# Fitting a nanobody to the helical face of a STAS domain

How does a binder grip helices on which small alanines and a glycine lie among bulkier hydrophobic and polar side chains? It has to cover nonpolar surface without crowding it, and find partners for the polar groups it buries. Here the target is a STAS domain-containing protein from Gammaproteobacteria, and the binder is a 120-residue nanobody.

Target sequence: MSEDSSNVVVLGAQVDISMAGMLYQQLSSALDADGTAILDGTDTERVDTAGVQLLLAFRRQAEMQGRDWEWRNRPQCLAEAESLLGTETA

Starting nanobody: EVQLVESGGGLVQAGGSLRLSCAASGFTGPILVMTWYRQAPGKEREWVAAIDDGGGPGYADSVKGRFTISRDNSKNTVYLQMNSLKPEDTAVYYCNVIAYDDRGRLAQYWGQGTQVTVSS

Predicted structure:
Amino acid sequence: MSEDSSNVVVLGAQVDISMAGMLYQQLSSALDADGTAILDGTDTERVDTAGVQLLLAFRRQAEMQGRDWEWRNRPQCLAEAESLLGTETA
Amino acid sequence: EVQLVESGGGLVQAGGSLRLSCAASGFTGPILVMTWYRQAPGKEREWVAAIDDGGGPGYADSVKGRFTISRDNSKNTVYLQMNSLKPEDTAVYYCNVIAYDDRGRLAQYWGQGTQVTVSS
């Protein structure tokens, strides 16, 4: 079940380059909304390089703006992608 | 100052080809994704193709096998080679860039668009 709230970003099964524009819009909307920004990774099965970089940028921006944010069901595939790329944890 | 300038649009008969260019300038941070969108009159904007900083491309199903996206990092330019054009490809094509700005924040930039018209 997905939520349509602007503060919740429901990541689909594929977090990849084809979703980059949509993900950017959803993340930006979540940062503009009231309340805690929530990333929901329940259904996510694959994250590519573009996906990792967008999620890291979101975390960085939320922290710079002093916004509360949190994961709901952080996807395991994200941790694997981050390890292979040598990036920080999103 | 960030600028995106599209070019290469025009009028072409069905079955023809066009090559669109988007020249990006003024970026101070890394460019993550360069994307082509299109919008036909009365329709929603549609994702067409994108390319990441490592050269990995993605395509919408409606253009796979006909369109090729590429980038020239020395010129900071992305191209869309459009072959076997159909009247359904008629639209304004927009260049989009997602990049870090000079403060490390993600920002999205749009070009003004270039018209592609495919006549039957």
């Amino acid at each position: 079940m997905s939520e349509d709230s602007s503060n919740v970003v429901v990541l689909g099964a594929q977090v990849d380059i084809s979703m980059a524009g949509m993900l950017y819009q959803q993340l930006s909307s979540a940062l503009d909304a009231d309340g805690t920004a929530i990333l929901d990774g329940t259904d996510t099965e694959r994250v590519d390089t573009a996906g990792v970089q967008l999620l890291l940028a979101f975390r960085r921006q939320a922290e710079m703006q002093g916004r509360d944010w949190e994961w709901r069901n952080r996807p395991q595939c994200l941790a694997e992608a981050e390890s292979l790329l040598g990036t920080e944890t999103a | 100052e960030v600028q995106l300038v599209e070019s290469g649009g025009g009028l072409v008969q069905a079955g023809g080809s066009l090559r669109l260019s988007c020249a990006a300038s003024g970026f101070t941070g890394p460019i993550l994704v360069m994307t082509w969108y299109r919008q036909a009159p009365g329709k929603e904007r549609e994702w067409v193709a994108a390319i990441d900083d490592g050269g990995g491309p993605g395509y919408a199903d409606s253009v796979k096998g006909r369109f090729t996206i590429s980038r020239d990092n020395s010129k900071n330019t992305v191209y869309l080679q459009m072959n076997s054009l159909k009247p359904e490809d008629t639209a304004v094509y927009y260049c989009n860039v997602i990049a870090y700005d000079d403060r490390g924040r993600l920002a999205q930039y749009w070009g003004q668009g270039t018209q592609v018209t495919v006549s039957s």

All structures and outcomes here are computed, and none has been tested experimentally.

Numbering runs sequentially along each chain, not by an antibody scheme. Residues belong to the nanobody unless marked as the target's. Each candidate is made from, and compared with, the best design so far, called the incumbent.

## V33M

What does methionine do in place of this CDR1 valine?

Prediction: V33M weakens binding. V33 touches target I17 and A20, whereas methionine trades target I17 for target A50. I98 in CDR3 also loses target A20. The longer, unbranched chain may fit this hydrophobic patch less snugly. The starting design remains the incumbent.

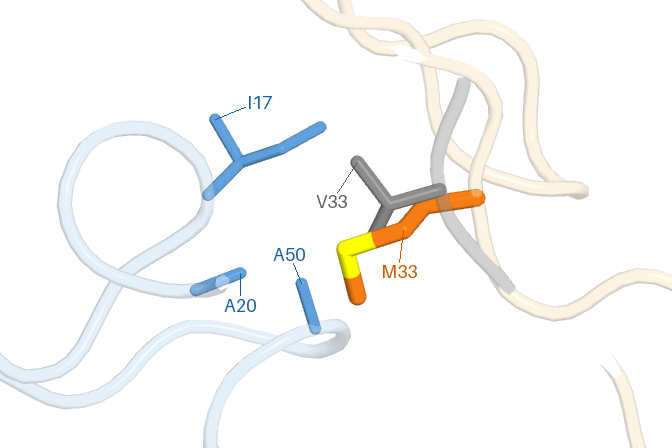
V33M beside target I17, A20 and A50, with the old side chain gray, the new one orange and target residues blue. Dashes in these pictures mark polar contacts in a single prediction; some don't hold up in repeat predictions, and the text doesn't count them.

## Y100H/L106F

How does CDR3 respond to histidine and phenylalanine?

Prediction: Binding is expected to weaken. In the incumbent, Y100 rests against target A57, and L106 against target Y24 and A57. The candidate cannot be placed reliably, so its contacts offer no explanation. Both mutations are dropped.

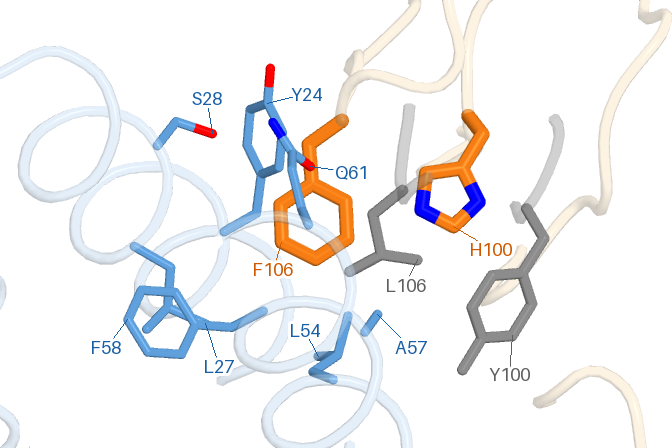
Y100H/L106F near target Y24, A57 and Q61.

## V33I/P57T

What follows from isoleucine in CDR1 and threonine in CDR2?

Prediction: The pair strengthens binding. Position 33 shifts from target I17 and A20 to target A50, while T57 grazes target I17, where proline made no lasting contact. Isoleucine adds a carbon while keeping valine's branching, which may suit the patch, though neither mutation is tested alone. This becomes the incumbent.

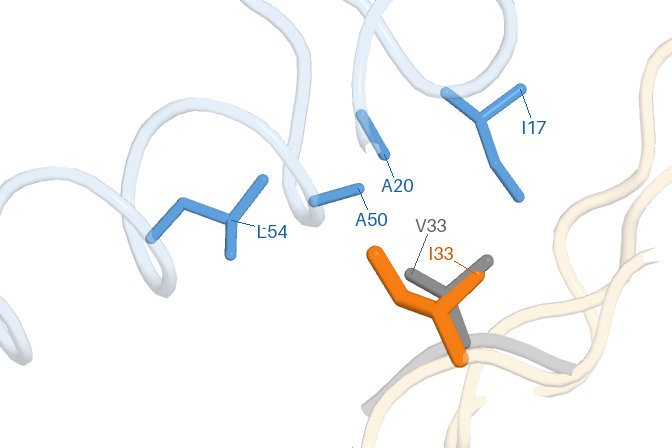
V33I among target I17, A20, A50 and L54.

## L32K/A50Y

What happens with lysine in CDR1 and tyrosine in CDR2?

Prediction: Binding weakens sharply, and the pair is discarded. L32 lies against target Q53 and L54, and the nanobody's A50 against target I17. No dependable pose emerges for the candidate. A charge beside nonpolar surface, or a ring in an alanine's space, could be responsible.

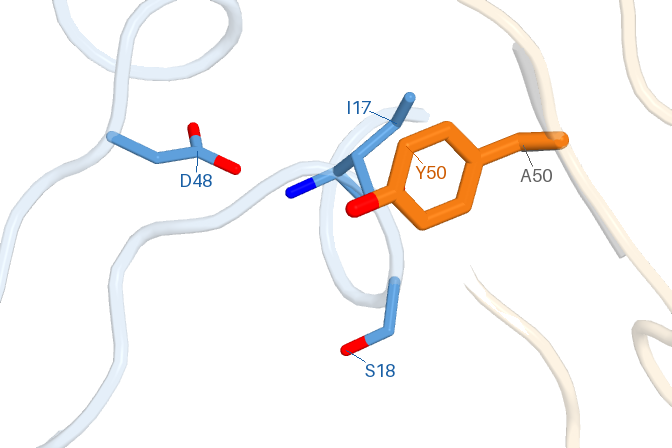
A50Y laid onto the earlier design's pose, near target I17, S18 and D48.

## G58W/R105G

How does tryptophan in CDR2 combine with glycine in CDR3?

Prediction: This candidate is computed to bind much more weakly, so the incumbent stays. G58 skims target I17, and R105 lies along target Q61 and M64. The new pose is uncertain, leaving crowding at 58 and lost contact at 105 as possible causes.

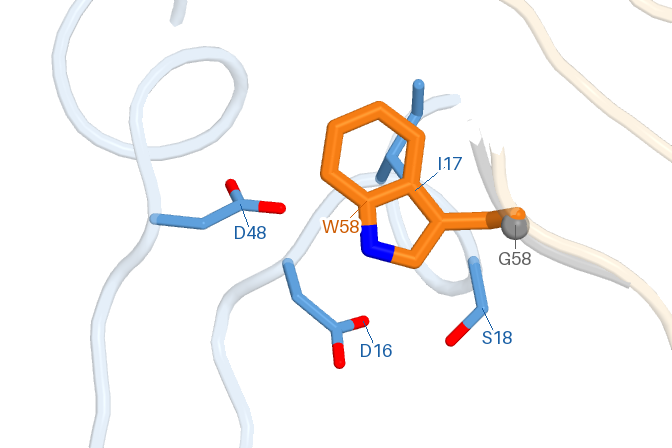
G58W laid onto the earlier design's pose, near target D16, I17 and S18.

## G56Q/T57P

What comes of glutamine and a restored proline in CDR2?

Prediction: Binding is essentially unchanged, and the incumbent is retained. Q56 brushes target I17 as glycine did, while P57 gives up threonine's faint contact. Framework W47 picks up target I17 as D52 loses it. These peripheral mutations may matter little, or may offset each other.

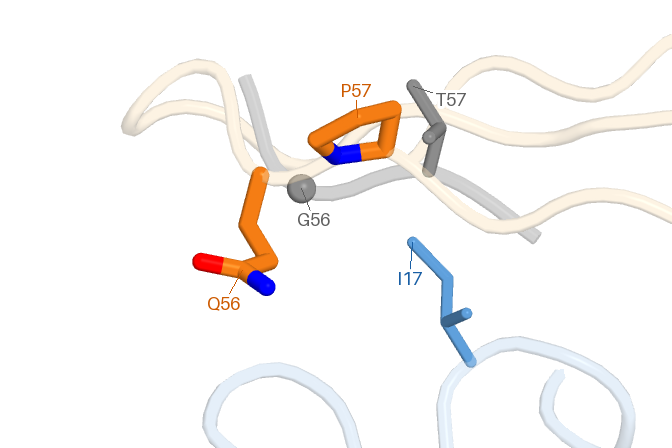
G56Q/T57P beside target I17.

## I33V/Y100R

What if valine returns to CDR1 and arginine enters CDR3?

Prediction: Weaker binding is expected, and neither mutation is kept. Position 33 moves from target A50 back to target I17 and A20; D52 gains target T49, and L32 loses target L54. R100 keeps tyrosine's contact with target A57 but brings positive charge near target R60. Repulsion and altered packing may both contribute.

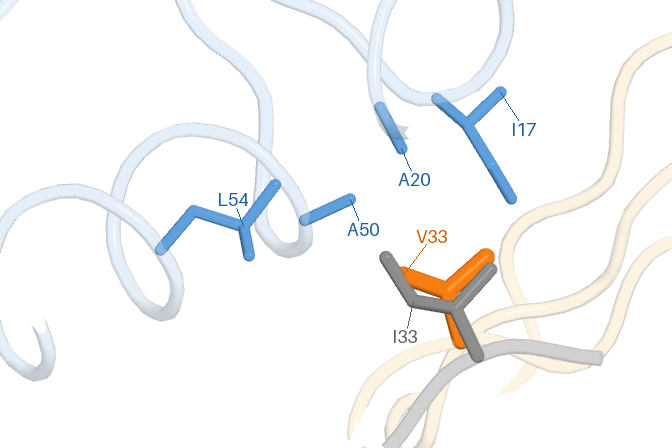
I33V among target I17, A20, A50 and L54.

## G54V

What does valine do in place of this CDR2 glycine?

Prediction: G54V strengthens binding. Glycine had no persistent contact, but valine settles against target T49. D52 now hydrogen-bonds to target T49 and the backbone of target A50, and D53 to target Q53, although L32 loses target L54. Valine plausibly steadies the loop so that both aspartates find partners. The candidate takes over as incumbent.

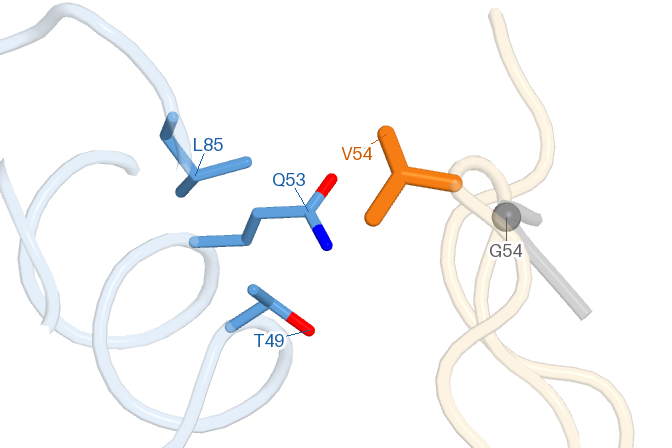
G54V near target T49, Q53 and L85.

## Y100T/Q108E

How do threonine and glutamate fare in CDR3?

Prediction: Together they strengthen binding, and both are carried forward. T100 only grazes target A57, where tyrosine made fuller contact, and E108 lies against target Y24 as glutamine did. D52 adds contact with target A50 and a hydrogen bond to target Q53, which L32 leaves. The L106 backbone bonds to target Q61. A smaller residue at 100 may let the nanobody reseat, but the two effects cannot be separated.

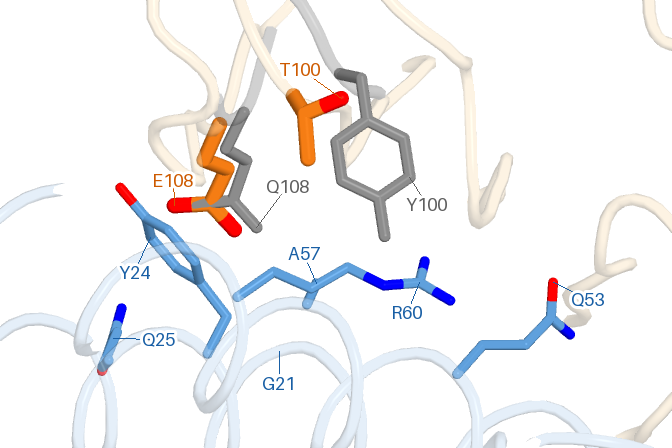
Y100T/Q108E near target Y24, A57 and R60.

## T100F/L106Y

What is the effect of two aromatic rings in CDR3?

Prediction: Binding becomes far weaker, and the pair is rejected. F100 meets target A57 more fully, Y106 adds target L54 and Q61 to leucine's side-chain contacts, and I98 reaches target L54. However, the backbone hydrogen bond at 106 disappears, as do D52's bond to target Q53 and its packing against target A50. The bulk may displace the polar contacts.

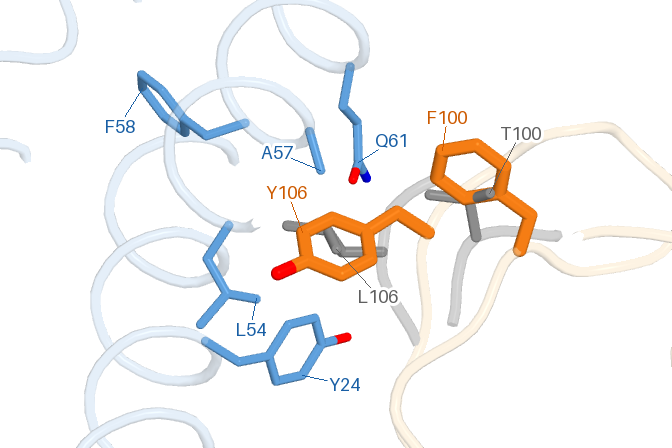
T100F/L106Y near target Y24, L54, A57 and Q61.

## G29S/D52L

What do serine in CDR1 and leucine in CDR2 bring?

Prediction: A large loss of binding is computed, so the incumbent stands. Position 29 stays clear of the target. L52 touches target I17, T49 and A50, but its side chain cannot make aspartate's hydrogen bonds, the likeliest cause. I33 also loses target I17 and A50, and V54 loses target T49.

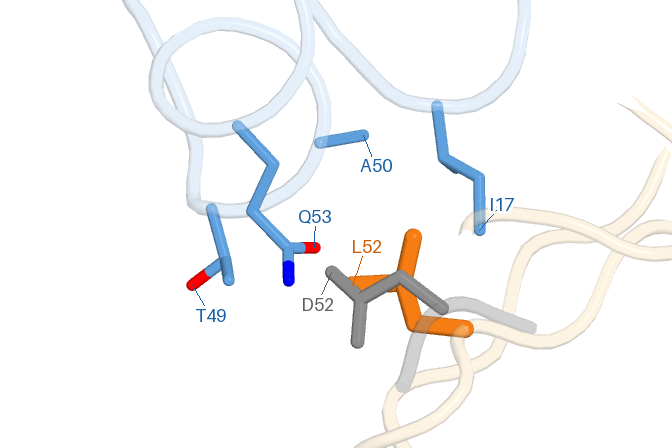
D52L among target I17, T49, A50 and Q53.

## D52N/G58L

How does CDR2 take to asparagine and leucine?

Prediction: The pair greatly weakens binding and is set aside. No trustworthy pose shows what replaces D52's hydrogen bonds or G58's light touch on target I17. Asparagine swaps an accepting oxygen for a donor group, which could upset the network; leucine could also crowd position 58.

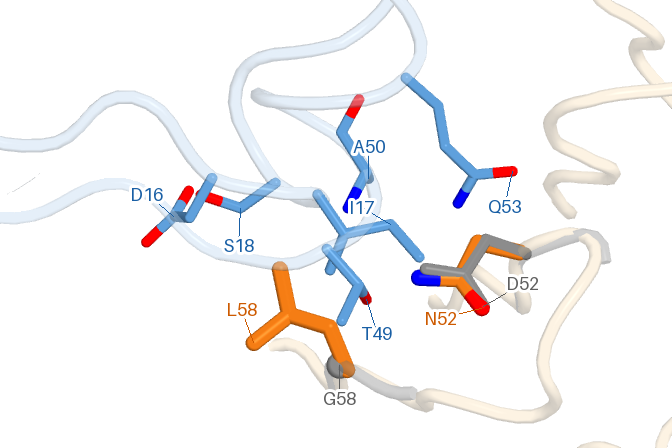
D52N/G58L laid onto the earlier design's pose, near target I17, T49, A50 and Q53.

## R105P

What does proline do in place of this CDR3 arginine?

Prediction: R105P weakens binding severely and is not adopted. Arginine touches target Q61, while proline also meets target R60 and M64. I98 gains target L54, and L106 gains target F58 and Q61. Yet I33 loses target I17, and D52 loses its bonds to target T49 and A50. Proline's constrained backbone may shift the nanobody at CDR2's expense.

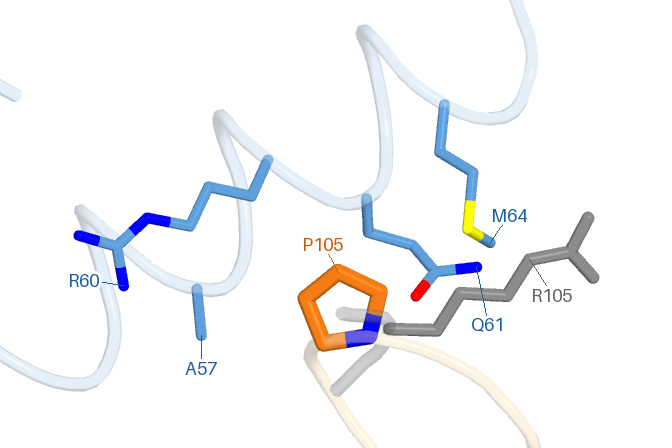
R105P near target R60, Q61 and M64, with the old binder laid onto the new pose.

## I51M/G58M

What happens with two methionines in CDR2?

Prediction: Much weaker binding is expected, and both are dropped. Position 51 still just brushes target I17, while M58 spreads over target D16, I17 and S18, well beyond glycine's reach. D52 and D53 both lose their hydrogen bonds to target Q53, suggesting that the loop is pushed out of position.

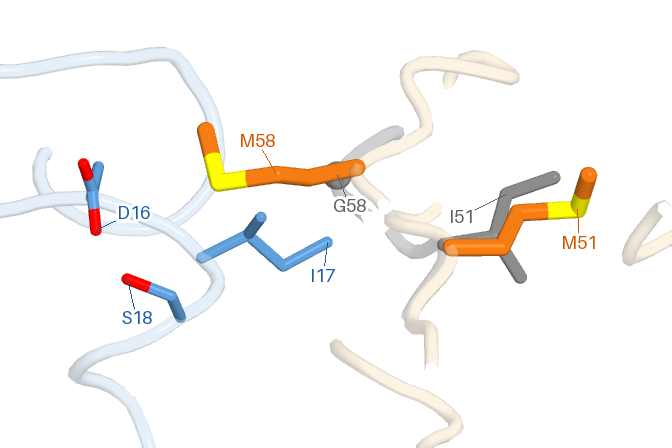
I51M/G58M near target D16, I17 and S18.

## T57F/L106Y

How does phenylalanine in CDR2 pair with tyrosine in CDR3?

Prediction: Binding weakens substantially, leaving the incumbent in place. F57 grazes target I17, as threonine did. Y106 preserves leucine's contacts and adds target F58, while D52 loses its packing against target A50. These modest changes do not explain so large a drop.

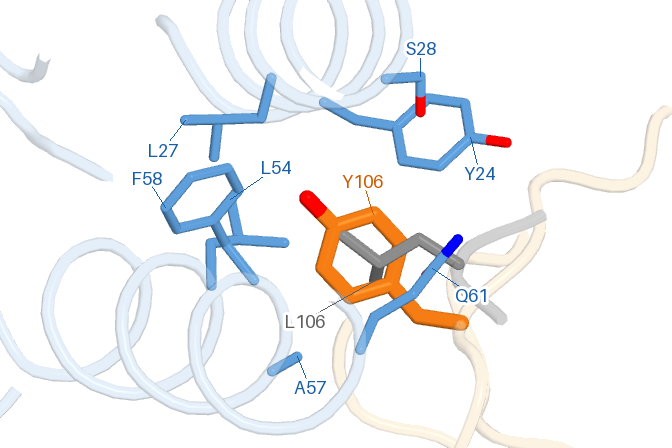
L106Y near target Y24, A57, F58 and Q61.

## I33M/E108R

What follows from methionine in CDR1 and a charge reversal in CDR3?

Prediction: This candidate binds far more weakly in the model and is discarded. In the incumbent, I33 nestles among target I17, A20, A50 and L54, and E108 lies against target Y24. The candidate's placement is unresolved. The earlier V33M result makes methionine a suspect without clearing arginine.

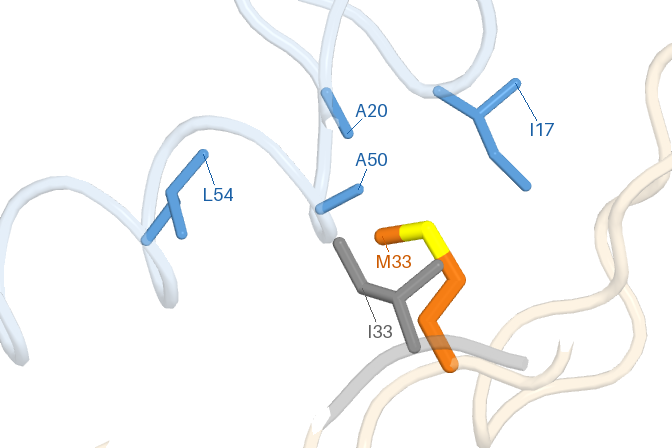
I33M among target I17, A20, A50 and L54.

## G56A/L106F

What do alanine in CDR2 and phenylalanine in CDR3 do?

Prediction: They weaken binding, and neither is retained. A56 skims target I17 and T49 like glycine. F106 keeps leucine's contacts and extends to target L27, L31, F58 and Q61, while I98 gains target L54. But I33 loses target I17, and D52 loses packing against target A50 and its bond to target Q53. Again, a ring may gain surface by disturbing the fit elsewhere.

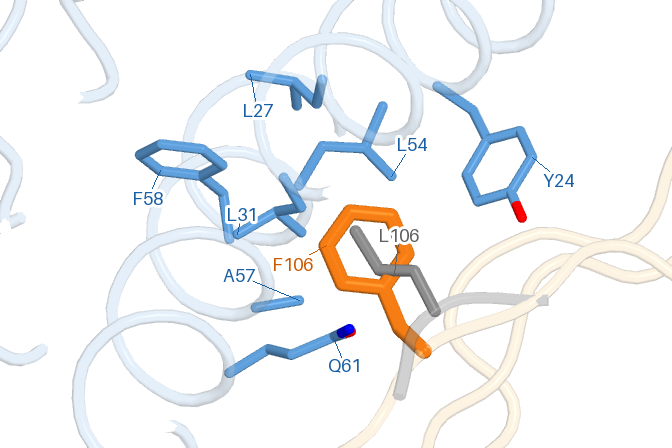
L106F near target Y24, L27, L31 and F58.

## I33P/L106H

How do proline in CDR1 and histidine in CDR3 fare?

Prediction: Binding is expected to weaken drastically, and the incumbent holds. The mutations remove I33 from its hydrophobic patch and L106 from target Y24 and A57. With no reliable pose, proline's backbone restriction and histidine's polar ring both remain possible causes.

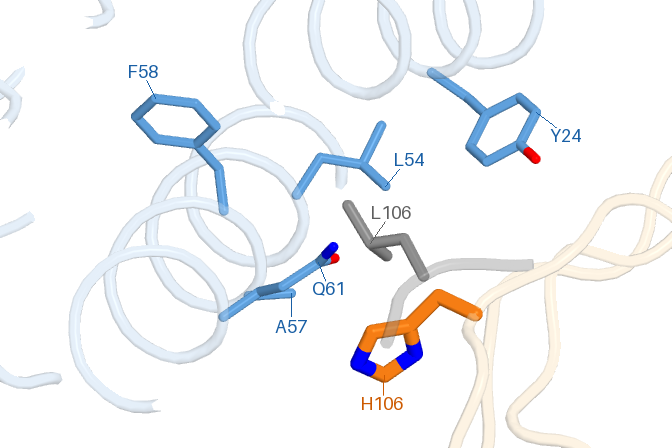
L106H laid onto the earlier design's pose, near target Y24, A57 and Q61.

## The resulting design

The best design carries V33I/G54V/P57T/Y100T/Q108E. It is predicted to bind far more strongly than the starting nanobody, with a confidently modelled interface.

Final nanobody: EVQLVESGGGLVQAGGSLRLSCAASGFTGPILIMTWYRQAPGKEREWVAAIDDVGGTGYADSVKGRFTISRDNSKNTVYLQMNSLKPEDTAVYYCNVIATDDRGRLAEYWGQGTQVTVSS

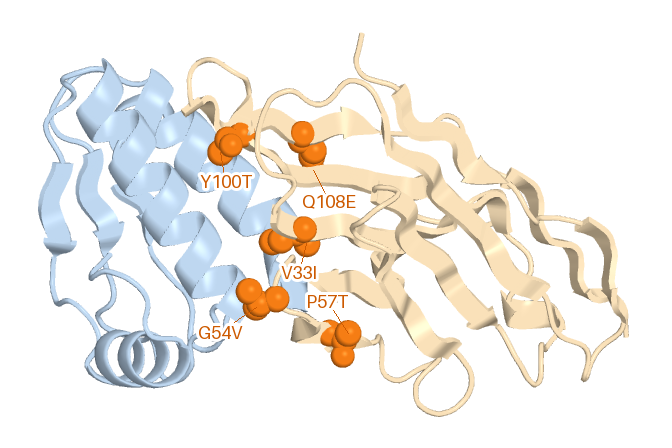
The final complex, with the target pale blue, the binder pale orange and side chains that differ from the start as orange spheres.

## What this target wants

The predictions favor moderately sized, branched hydrophobic side chains: I33 among target I17, A20, A50 and L54, I98 against target A20 and Y24, and L106 against target Y24 and A57. Around these, W47 meets target S18, the nanobody's A50 meets target I17, R105 meets target Q61, and E108 meets target Y24. E108 is favored together with a small threonine at 100.

In CDR2, they favor V54 against target T49, beside hydrogen-bonding aspartates. D52 engages target T49, Q53 and the A50 backbone, and D53 engages target Q53.

They disfavor methionine at 33 and proline at 105. On the less certain evidence of paired mutations, they also argue against replacing D52, enlarging G58, placing a ring at 106 or bringing positive charge near target R60. Extra contact is repeatedly predicted to be a poor trade when it costs the CDR2 hydrogen bonds.